# Side-chain replacements in a minibinder against an S1 motif domain

The target was the S1 motif domain of polyribonucleotide nucleotidyltransferase from Brucella melitensis biotype 1.

Target sequence: GEIYEGTVVKTADFGAFVNFFGPRDGLVHISQLAADRVAKTTDVVKEGQKVWVKLMGFDERGKVRLSMK

Starting minibinder sequence: SAFEREARSFSPEQLDAMLSLLADGIDQGERALSRRHGATILRILRVHYSDRRIKRKLREILRLRHPGVSDATLDRRIDAYVRELAAEIASQ

Here is the predicted structure of the unmutated complex.
Amino acid sequence: GEIYEGTVVKTADFGAFVNFFGPRDGLVHISQLAADRVAKTTDVVKEGQKVWVKLMGFDERGKVRLSMK
Amino acid sequence: SAFEREARSFSPEQLDAMLSLLADGIDQGERALSRRHGATILRILRVHYSDRRIKRKLREILRLRHPGVSDATLDRRIDAYVRELAAEIASQ
């Protein structure tokens, strides 16, 4: 997949929402935040942080799924 | 509350992504979405929508994923999953 620089806009215990192109957000599930197991999203990222994300695909409603692995 | 304020700050697009995660939980179970994380999502969605509306939105998603499955079957799966998550919320 294609790689983009984005900004973390929200965190939650299940992952992080990242804005990477205009008004669009994608979700990085907690399992995709790092190669090693992550206990808490906020151990890896925080709101406002710039991150590199890979486009993994779209769900059936067109929502973007991202990875930081 | 602080939780409700944070939950209100999610955009409609982010809420839609959460609904898709719940659908993953219904289809794939704990491997796709732990019960604890599903419970968090249900709590967030309940700030924005009634349970009836949440279930209707899940049915729309699952219809797209499973076009050959009846609404009655999809609703049974949704009801069971939401019940499990509600029990998790109550336990915490």

All structures and binding effects described here were predicted by computation, and none was measured.

1. The first mutant combined I41L and R65K. In the starting design, binder Ile41 rested against target Phe14, and binder Arg65 formed a salt bridge with target Glu60. Predicted affinity decreased sharply, so the starting design remained the current lead. No reliable bound arrangement emerged. Although both replacements were conservative, the altered branching or the shorter basic side chain may have spoiled the fit.

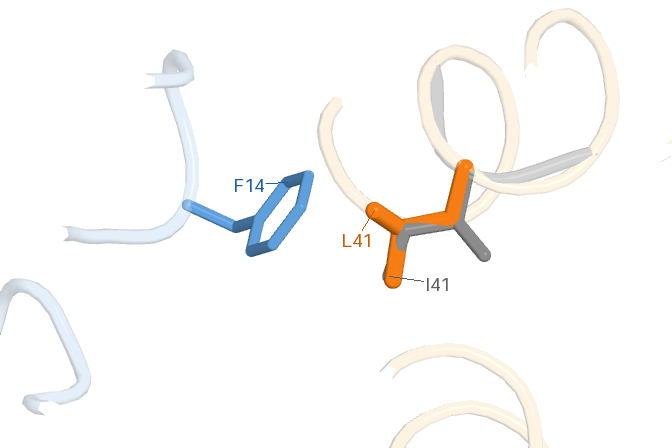
I41L beside target Phe14, overlaid on the earlier pose, with the old side chain gray, the new one orange and the target residue blue. In every panel, a dashed line is a polar contact in that particular model; the text follows the consensus of the predictions, so the two can differ.

2. L21I was paired with R36H. Binder Leu21, in helix 2, touched target Phe14 and Leu27, whereas binder Arg36 had no consistent partner. The pair was predicted to be deleterious and was dropped. The binder's placement became uncertain. A beta-branched isoleucine may have fitted the hydrophobic patch less well, but its effect could not be separated from that of the histidine.

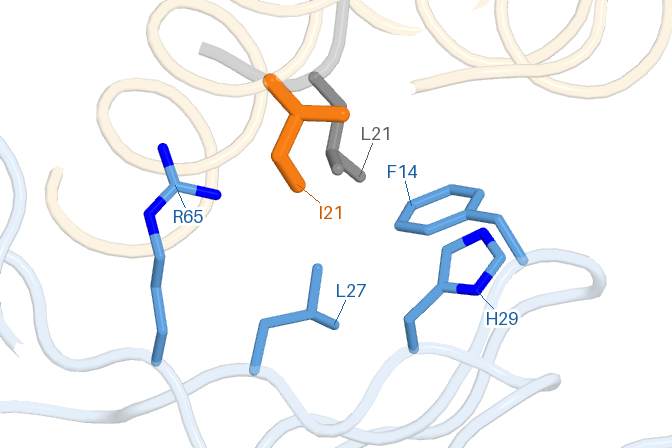
L21I with target Phe14, Leu27, His29 and Arg65.

3. I41F and I61K replaced two binder isoleucines, the first lying against target Phe14 and the second against target Glu60 and Arg61. Computed binding went down steeply, and neither was kept. The model gave no dependable complex. Crowding by the phenyl ring and repulsion between the lysine and target Arg61 were both plausible causes.

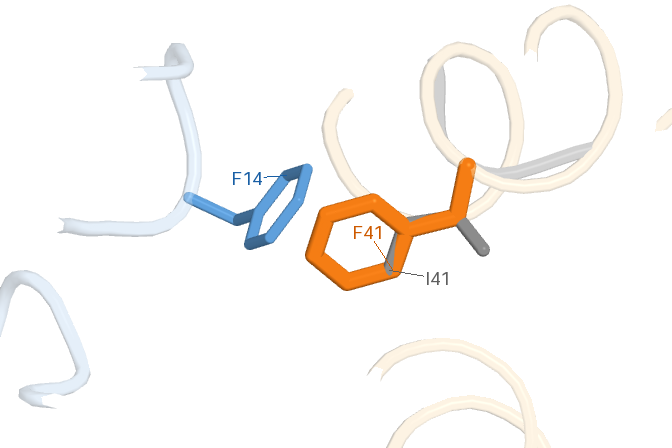
I41F near target Phe14, superimposed on the earlier pose.

4. L21M alone changed the binder leucine that contacted target Phe14 and Leu27. It was predicted to be strongly deleterious and was discarded. The mutant had no well-defined binding mode. Because methionine is also nonpolar, the result suggested that this patch needed the compact, branched shape of leucine as well as its hydrophobicity.

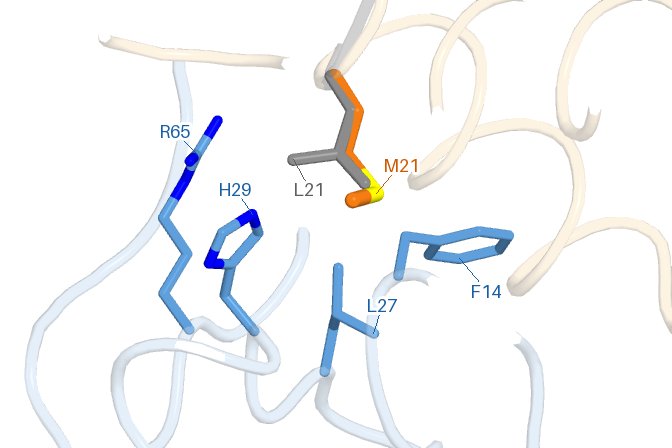
L21M laid onto the earlier pose, among target Phe14, Leu27, His29 and Arg65.

5. T40Y replaced a threonine in binder helix 3 that hydrogen-bonded to target Asp13 and sat against both Asp13 and Phe14. A large decrease in predicted affinity left the current lead in place. The tyrosine's contacts could not be assigned, but its ring was probably too large for a site so close to the target loop.

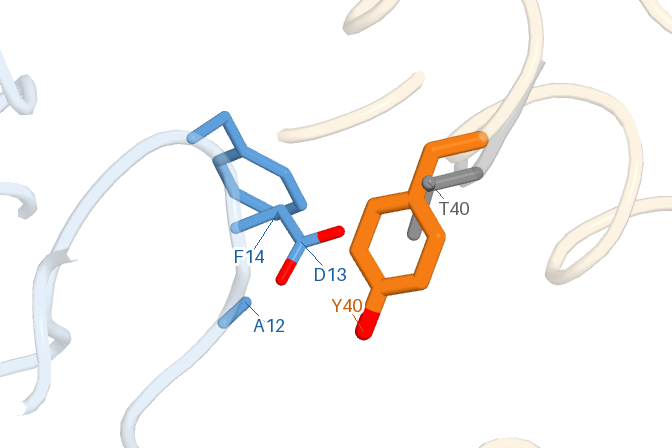
T40Y with target Ala12, Asp13 and Phe14.

6. D16H exchanged the binder aspartate that formed salt bridges with target Arg61 and Lys63. Computed binding went down, and the aspartate was retained. His16 still touched Arg61 but made neither bridge, while the binder's own Glu60 paired with target Arg61. That new pairing apparently did not compensate for removing a negative charge beside two basic residues.

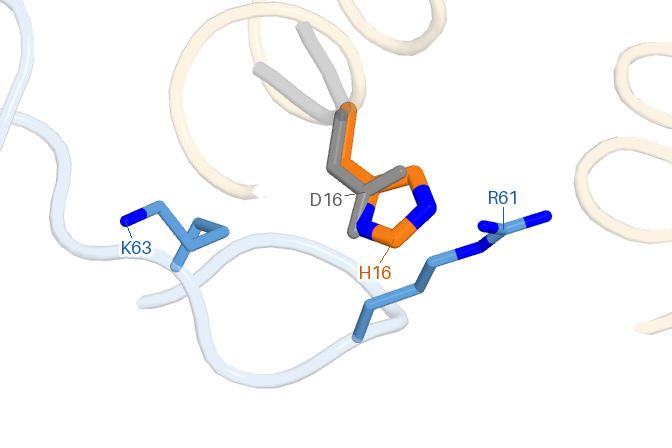
D16H beside target Arg61 and Lys63.

7. A32G removed the methyl group of a binder loop alanine that only grazed target His29. The replacement was predicted to be deleterious and was not adopted. The bound position was poorly defined, and so marginal a contact did not explain the loss. Glycine may have loosened the loop between helices 2 and 3.

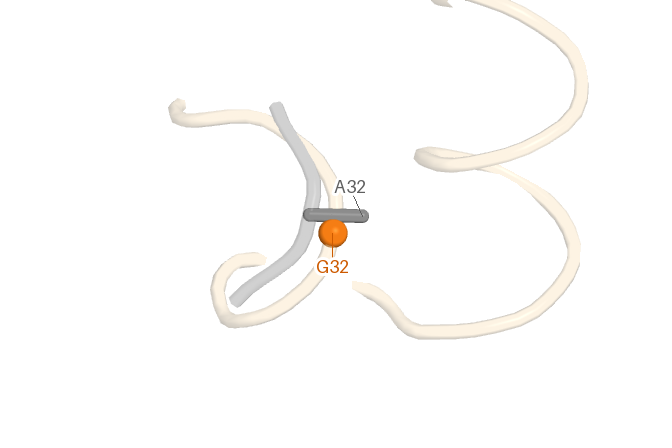
A32G, with no target residue near enough to be drawn.

8. L21E and L64V altered two binder leucines, which had touched target Phe14 and Leu27, and target Glu60, respectively. Predicted affinity decreased greatly, and both leucines stayed. No convincing complex was obtained. Burying a carboxylate against nonpolar side chains was a likely cost, although the shorter valine, which is less suited to helices, could also have contributed.

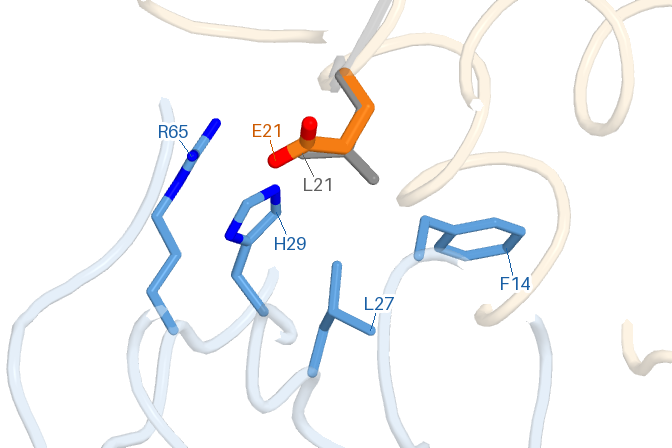
L21E overlaid on the earlier pose, with target Phe14, Leu27, His29 and Arg65.

9. S20K was combined with R36T. Binder Ser20 hydrogen-bonded to target Asp59, while binder Arg36 made no lasting contact. The combination was predicted to be highly deleterious and was set aside. The binder could not be placed with confidence. A long cationic side chain at position 20 may have been repelled by target Arg61, Lys63 and Arg65, though the lysine was not tested alone.

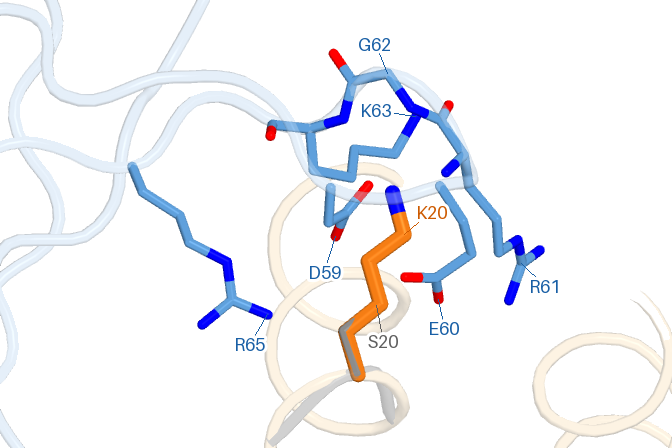
S20K superimposed on the earlier pose, facing target Asp59 through Lys63 and Arg65.

10. E6Y replaced a glutamate in binder helix 1 that formed a salt bridge with target Lys10 but also lay near the like charge of target Glu47. Computed binding went down markedly, and the mutant was abandoned. With no trustworthy bound model, the cause remained unclear. One possibility was that this site could not accommodate a bulky aromatic ring.

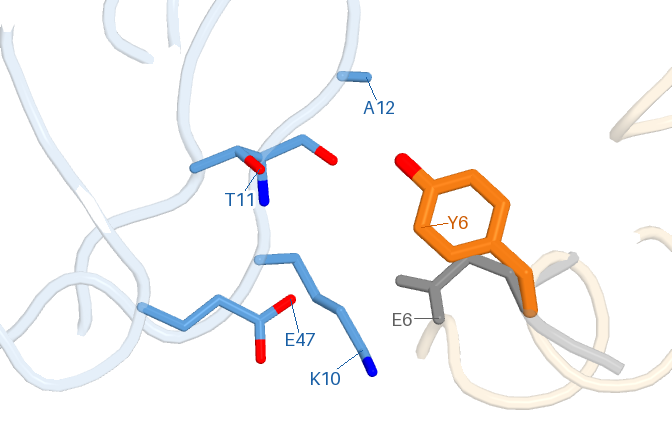
E6Y laid onto the earlier pose, near target Lys10, Thr11, Ala12 and Glu47.

11. I61M changed the isoleucine in binder helix 4 that leaned on target Glu60 and Arg61. It was predicted to be neutral and was not carried forward. Met61 kept both contacts. Elsewhere, binder Glu13 gained a salt bridge to target Lys63 and binder Ser20 a hydrogen bond to target Arg65, while binder Asp16 lost its packing against target Arg61. Either nonpolar side chain seemed able to cover this loop.

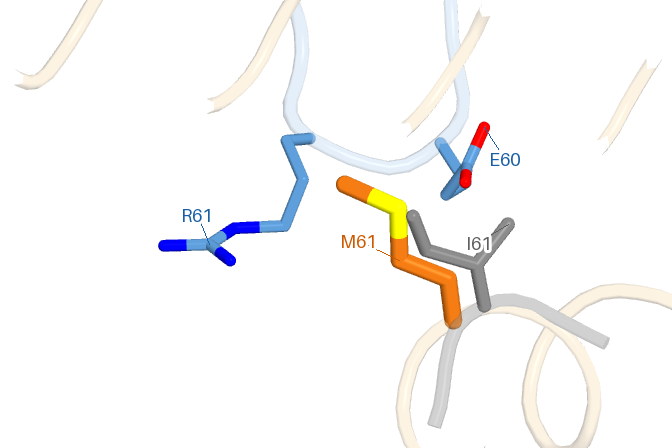
I61M against target Glu60 and Arg61.

12. M18V shortened the binder methionine that reached both Phe14 and Phe17 of the target. Predicted affinity decreased substantially, leaving the starting design as the current lead. The model did not settle on a binding mode. Valine was probably too short to span the two rings, and its beta branch may also have disfavored helix 2.

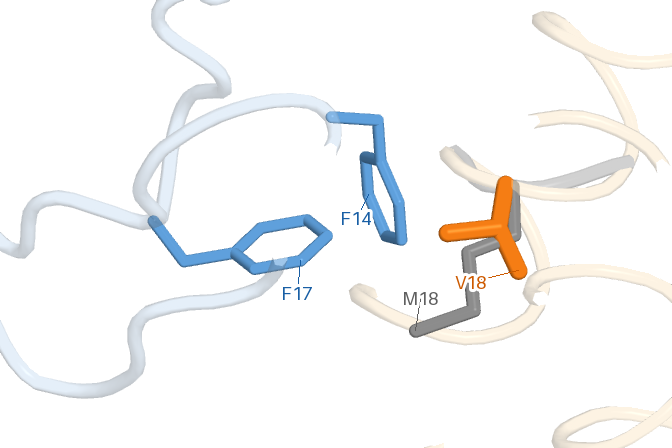
M18V overlaid on the earlier pose, beside target Phe14 and Phe17.

13. E13W placed tryptophan near the start of binder helix 2, where Glu13 had lain against target Lys63. Computed binding went up, and this mutant became the current lead. Trp13 preserved that contact and added one with target Arg24. The broad indole ring likely offered a better surface for these long basic side chains, whose aliphatic stems and charged ends can both associate with aromatic faces.

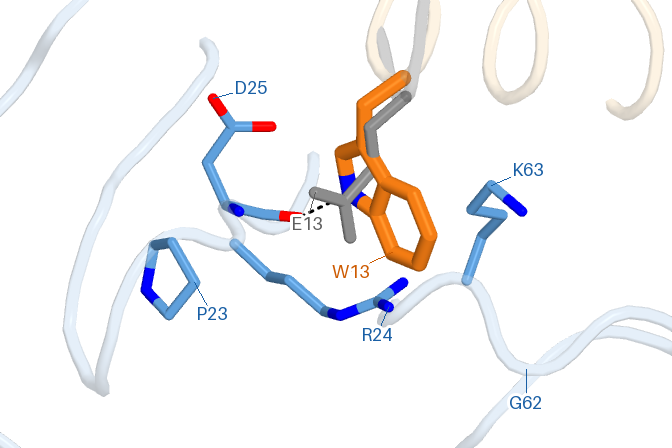
E13W with target Pro23, Arg24, Asp25, Gly62 and Lys63.

14. S20D was made in the Trp13 design, where binder Ser20 hydrogen-bonded to target Asp59 and Glu60. The replacement was predicted to be beneficial and joined the current lead. Asp20 lay against target Arg61 and formed salt bridges with both Arg61 and Lys63. Binder Ala17 also reached Lys63, binder Leu64 shifted from target Glu60 to Arg61, and binder Asp16 ceased to pack against Arg61. Attraction to the two basic residues apparently outweighed the nearby negative charge of target Asp59.

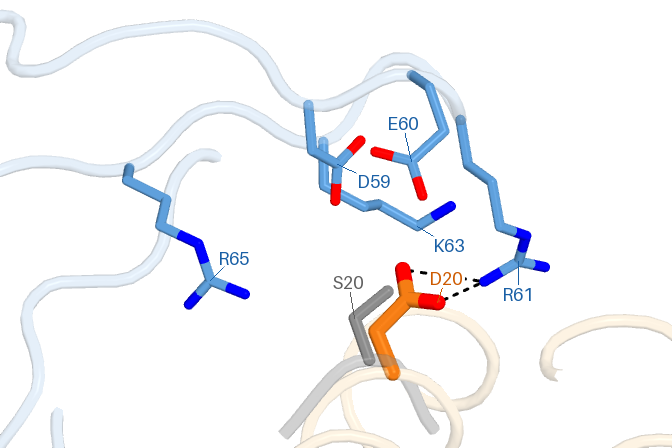
S20D among target Asp59, Glu60, Arg61, Lys63 and Arg65.

15. W13Y and I61Q were introduced together. In the current lead, Trp13 covered target Arg24, Asp25, Gly62 and Lys63 and hydrogen-bonded to the Asp25 backbone, while binder Ile61 touched target Arg61. Predicted affinity decreased sharply, and neither replacement was kept. Tyr13 retained only the packing with Arg24 and Asp25, whereas Gln61 still met Arg61. Among other shifts, binder Asp16 lost its salt bridge to target Lys63, and binder Asp20 gained one to target Arg65. The smaller ring may have failed to span the two target segments, but a cost from the polar glutamine could not be excluded.

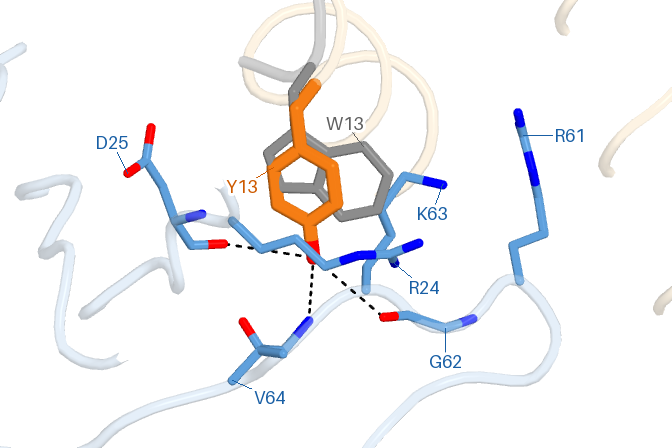
W13Y with target Arg24, Asp25 and Arg61 through Val64.

16. P12E and A17Y both lay in binder helix 2. Pro12 had no regular target contact, and Ala17 touched target Phe17 and Lys63. Predicted affinity increased, so both replacements passed into the current lead. Tyr17 kept the alanine's partners, extended to target Gly26, Leu27 and Val64, and hydrogen-bonded to the Val64 backbone. Binder Asp20 also gained packing against Lys63, while Glu12 found no steady partner. The tyrosine plausibly filled space that alanine had left empty, although an effect of P12E on the helix remained possible.

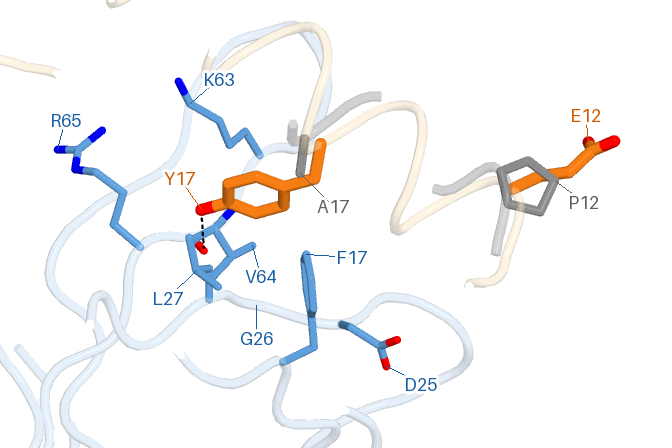
A17Y and P12E, with target residues including Phe17, Gly26, Leu27, Lys63 and Val64.

17. E6G removed the binder side chain that paired with target Lys10 and sat near target Glu47. Computed binding was essentially unchanged, and the current lead kept its glutamate. Gly6 made only glancing contact with Lys10, and binder Arg65 gained a salt bridge to target Glu60. The bridge at position 6 therefore seemed to offer little net benefit, perhaps because repulsion from Glu47 offset it.

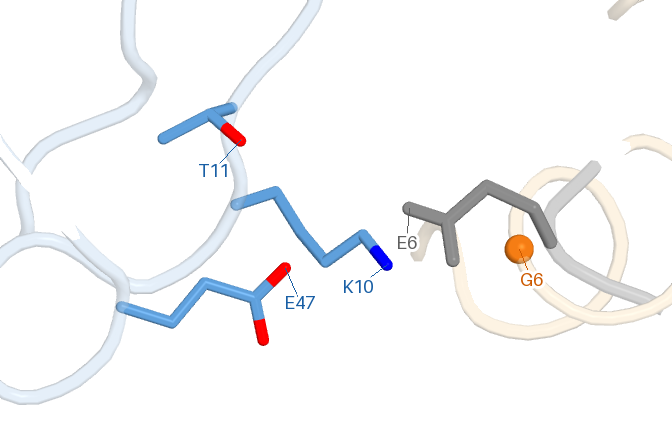
E6G near target Lys10, Thr11 and Glu47.

18. F10W was combined with Y17M. Binder Phe10 rested on target Lys10, Ala12 and Phe17, and binder Tyr17 lay among target Phe17, Gly26, Leu27, Lys63 and Val64. The pair was predicted to be strongly deleterious and was rejected. Trp10 kept the same partners, but Met17 lost both the packing and the hydrogen bond with Val64. Binder Asp20 stopped packing against Lys63, and binder Thr40 gained contact with target Phe14. Losing Val64 probably mattered, though this mutant could not apportion the effect.

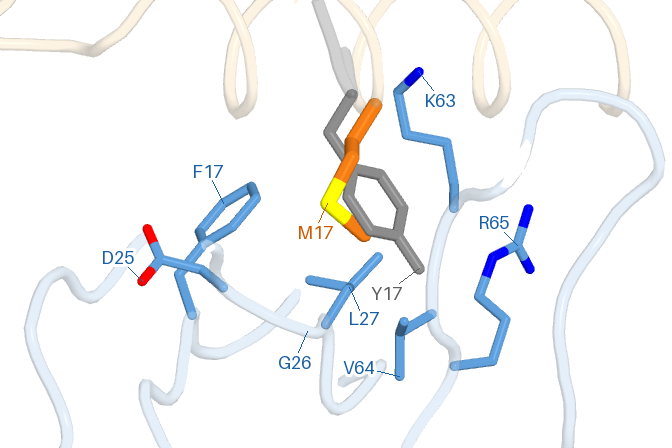
Y17M in the double mutant, with target Phe17, Asp25 through Leu27, and Lys63 through Arg65.

19. Y17M was made alone, replacing the binder tyrosine that hydrogen-bonded to the backbone of target Val64. Computed binding went down, less than in the double mutant, and the tyrosine stayed. Met17 again kept every partner except Val64. Binder Asp20 lost its packing against target Lys63, while binder Asp24 gained a salt bridge to target Arg65. The result supported a role for the reach and hydroxyl group of tyrosine. It also implied that F10W had carried a further cost, which its contacts did not explain.

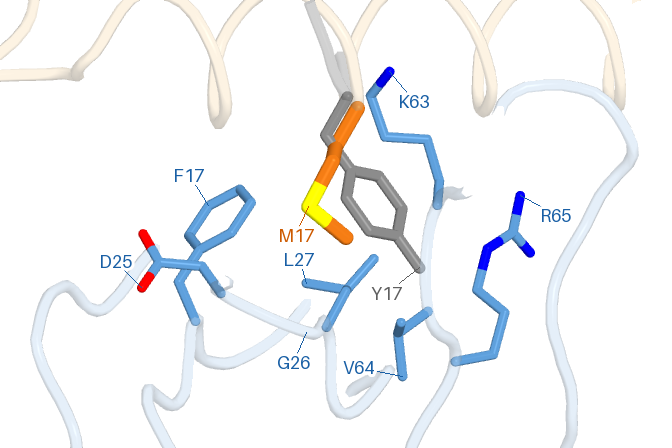
Y17M alone, with target Phe17, Asp25 through Leu27, and Lys63 through Arg65.

The best design overall carried P12E, E13W, A17Y and S20D. Its predicted binding was far better than that of the starting design, and its interface was modelled with confidence.

Final sequence: SAFEREARSFSEWQLDYMLDLLADGIDQGERALSRRHGATILRILRVHYSDRRIKRKLREILRLRHPGVSDATLDRRIDAYVRELAAEIASQ

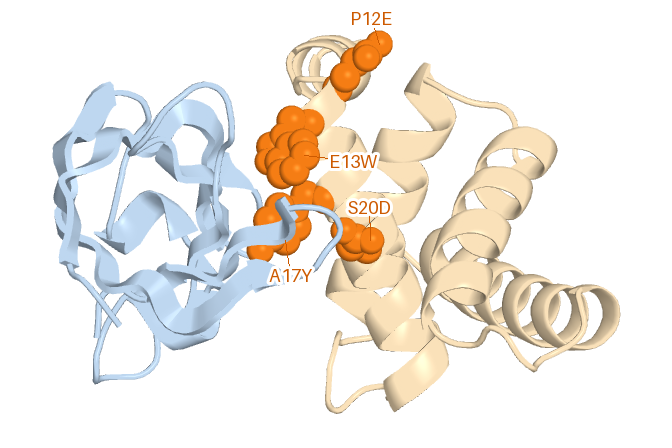
The final complex, with the target pale blue, the binder pale orange and the side chains that differ from the start shown as orange spheres.

Taken together, the predictions favored a binder whose helix 2 carried much of the interface. Tryptophan suited position 13, where it spanned target Arg24 and Lys63, and tyrosine suited position 17, where it reached target Val64. Each combined broad packing with a hydrogen bond to the target backbone. Met18 and Leu21 were preferred over the hydrophobic patch of target Phe14, Phe17 and Leu27, as were aspartates at positions 16 and 20 beside target Arg61 and Lys63. Around this core, the predictions supported keeping the small, polar Thr40 and, on the weaker evidence of double mutants, Phe10 and Ile41. Binder position 61 tolerated methionine, and position 6 tolerated glycine.

The predictions disfavored reshaping or shortening the binder's nonpolar side chains at 18 and 21, placing tyrosine at 6 or 40, removing the charge at 16, giving up the tyrosine at 17, and putting glycine at loop position 32. Lysine at 20, glutamate at 21, a smaller ring at 13 and polar side chains at 61 also appeared best avoided, although each was tested only alongside another replacement.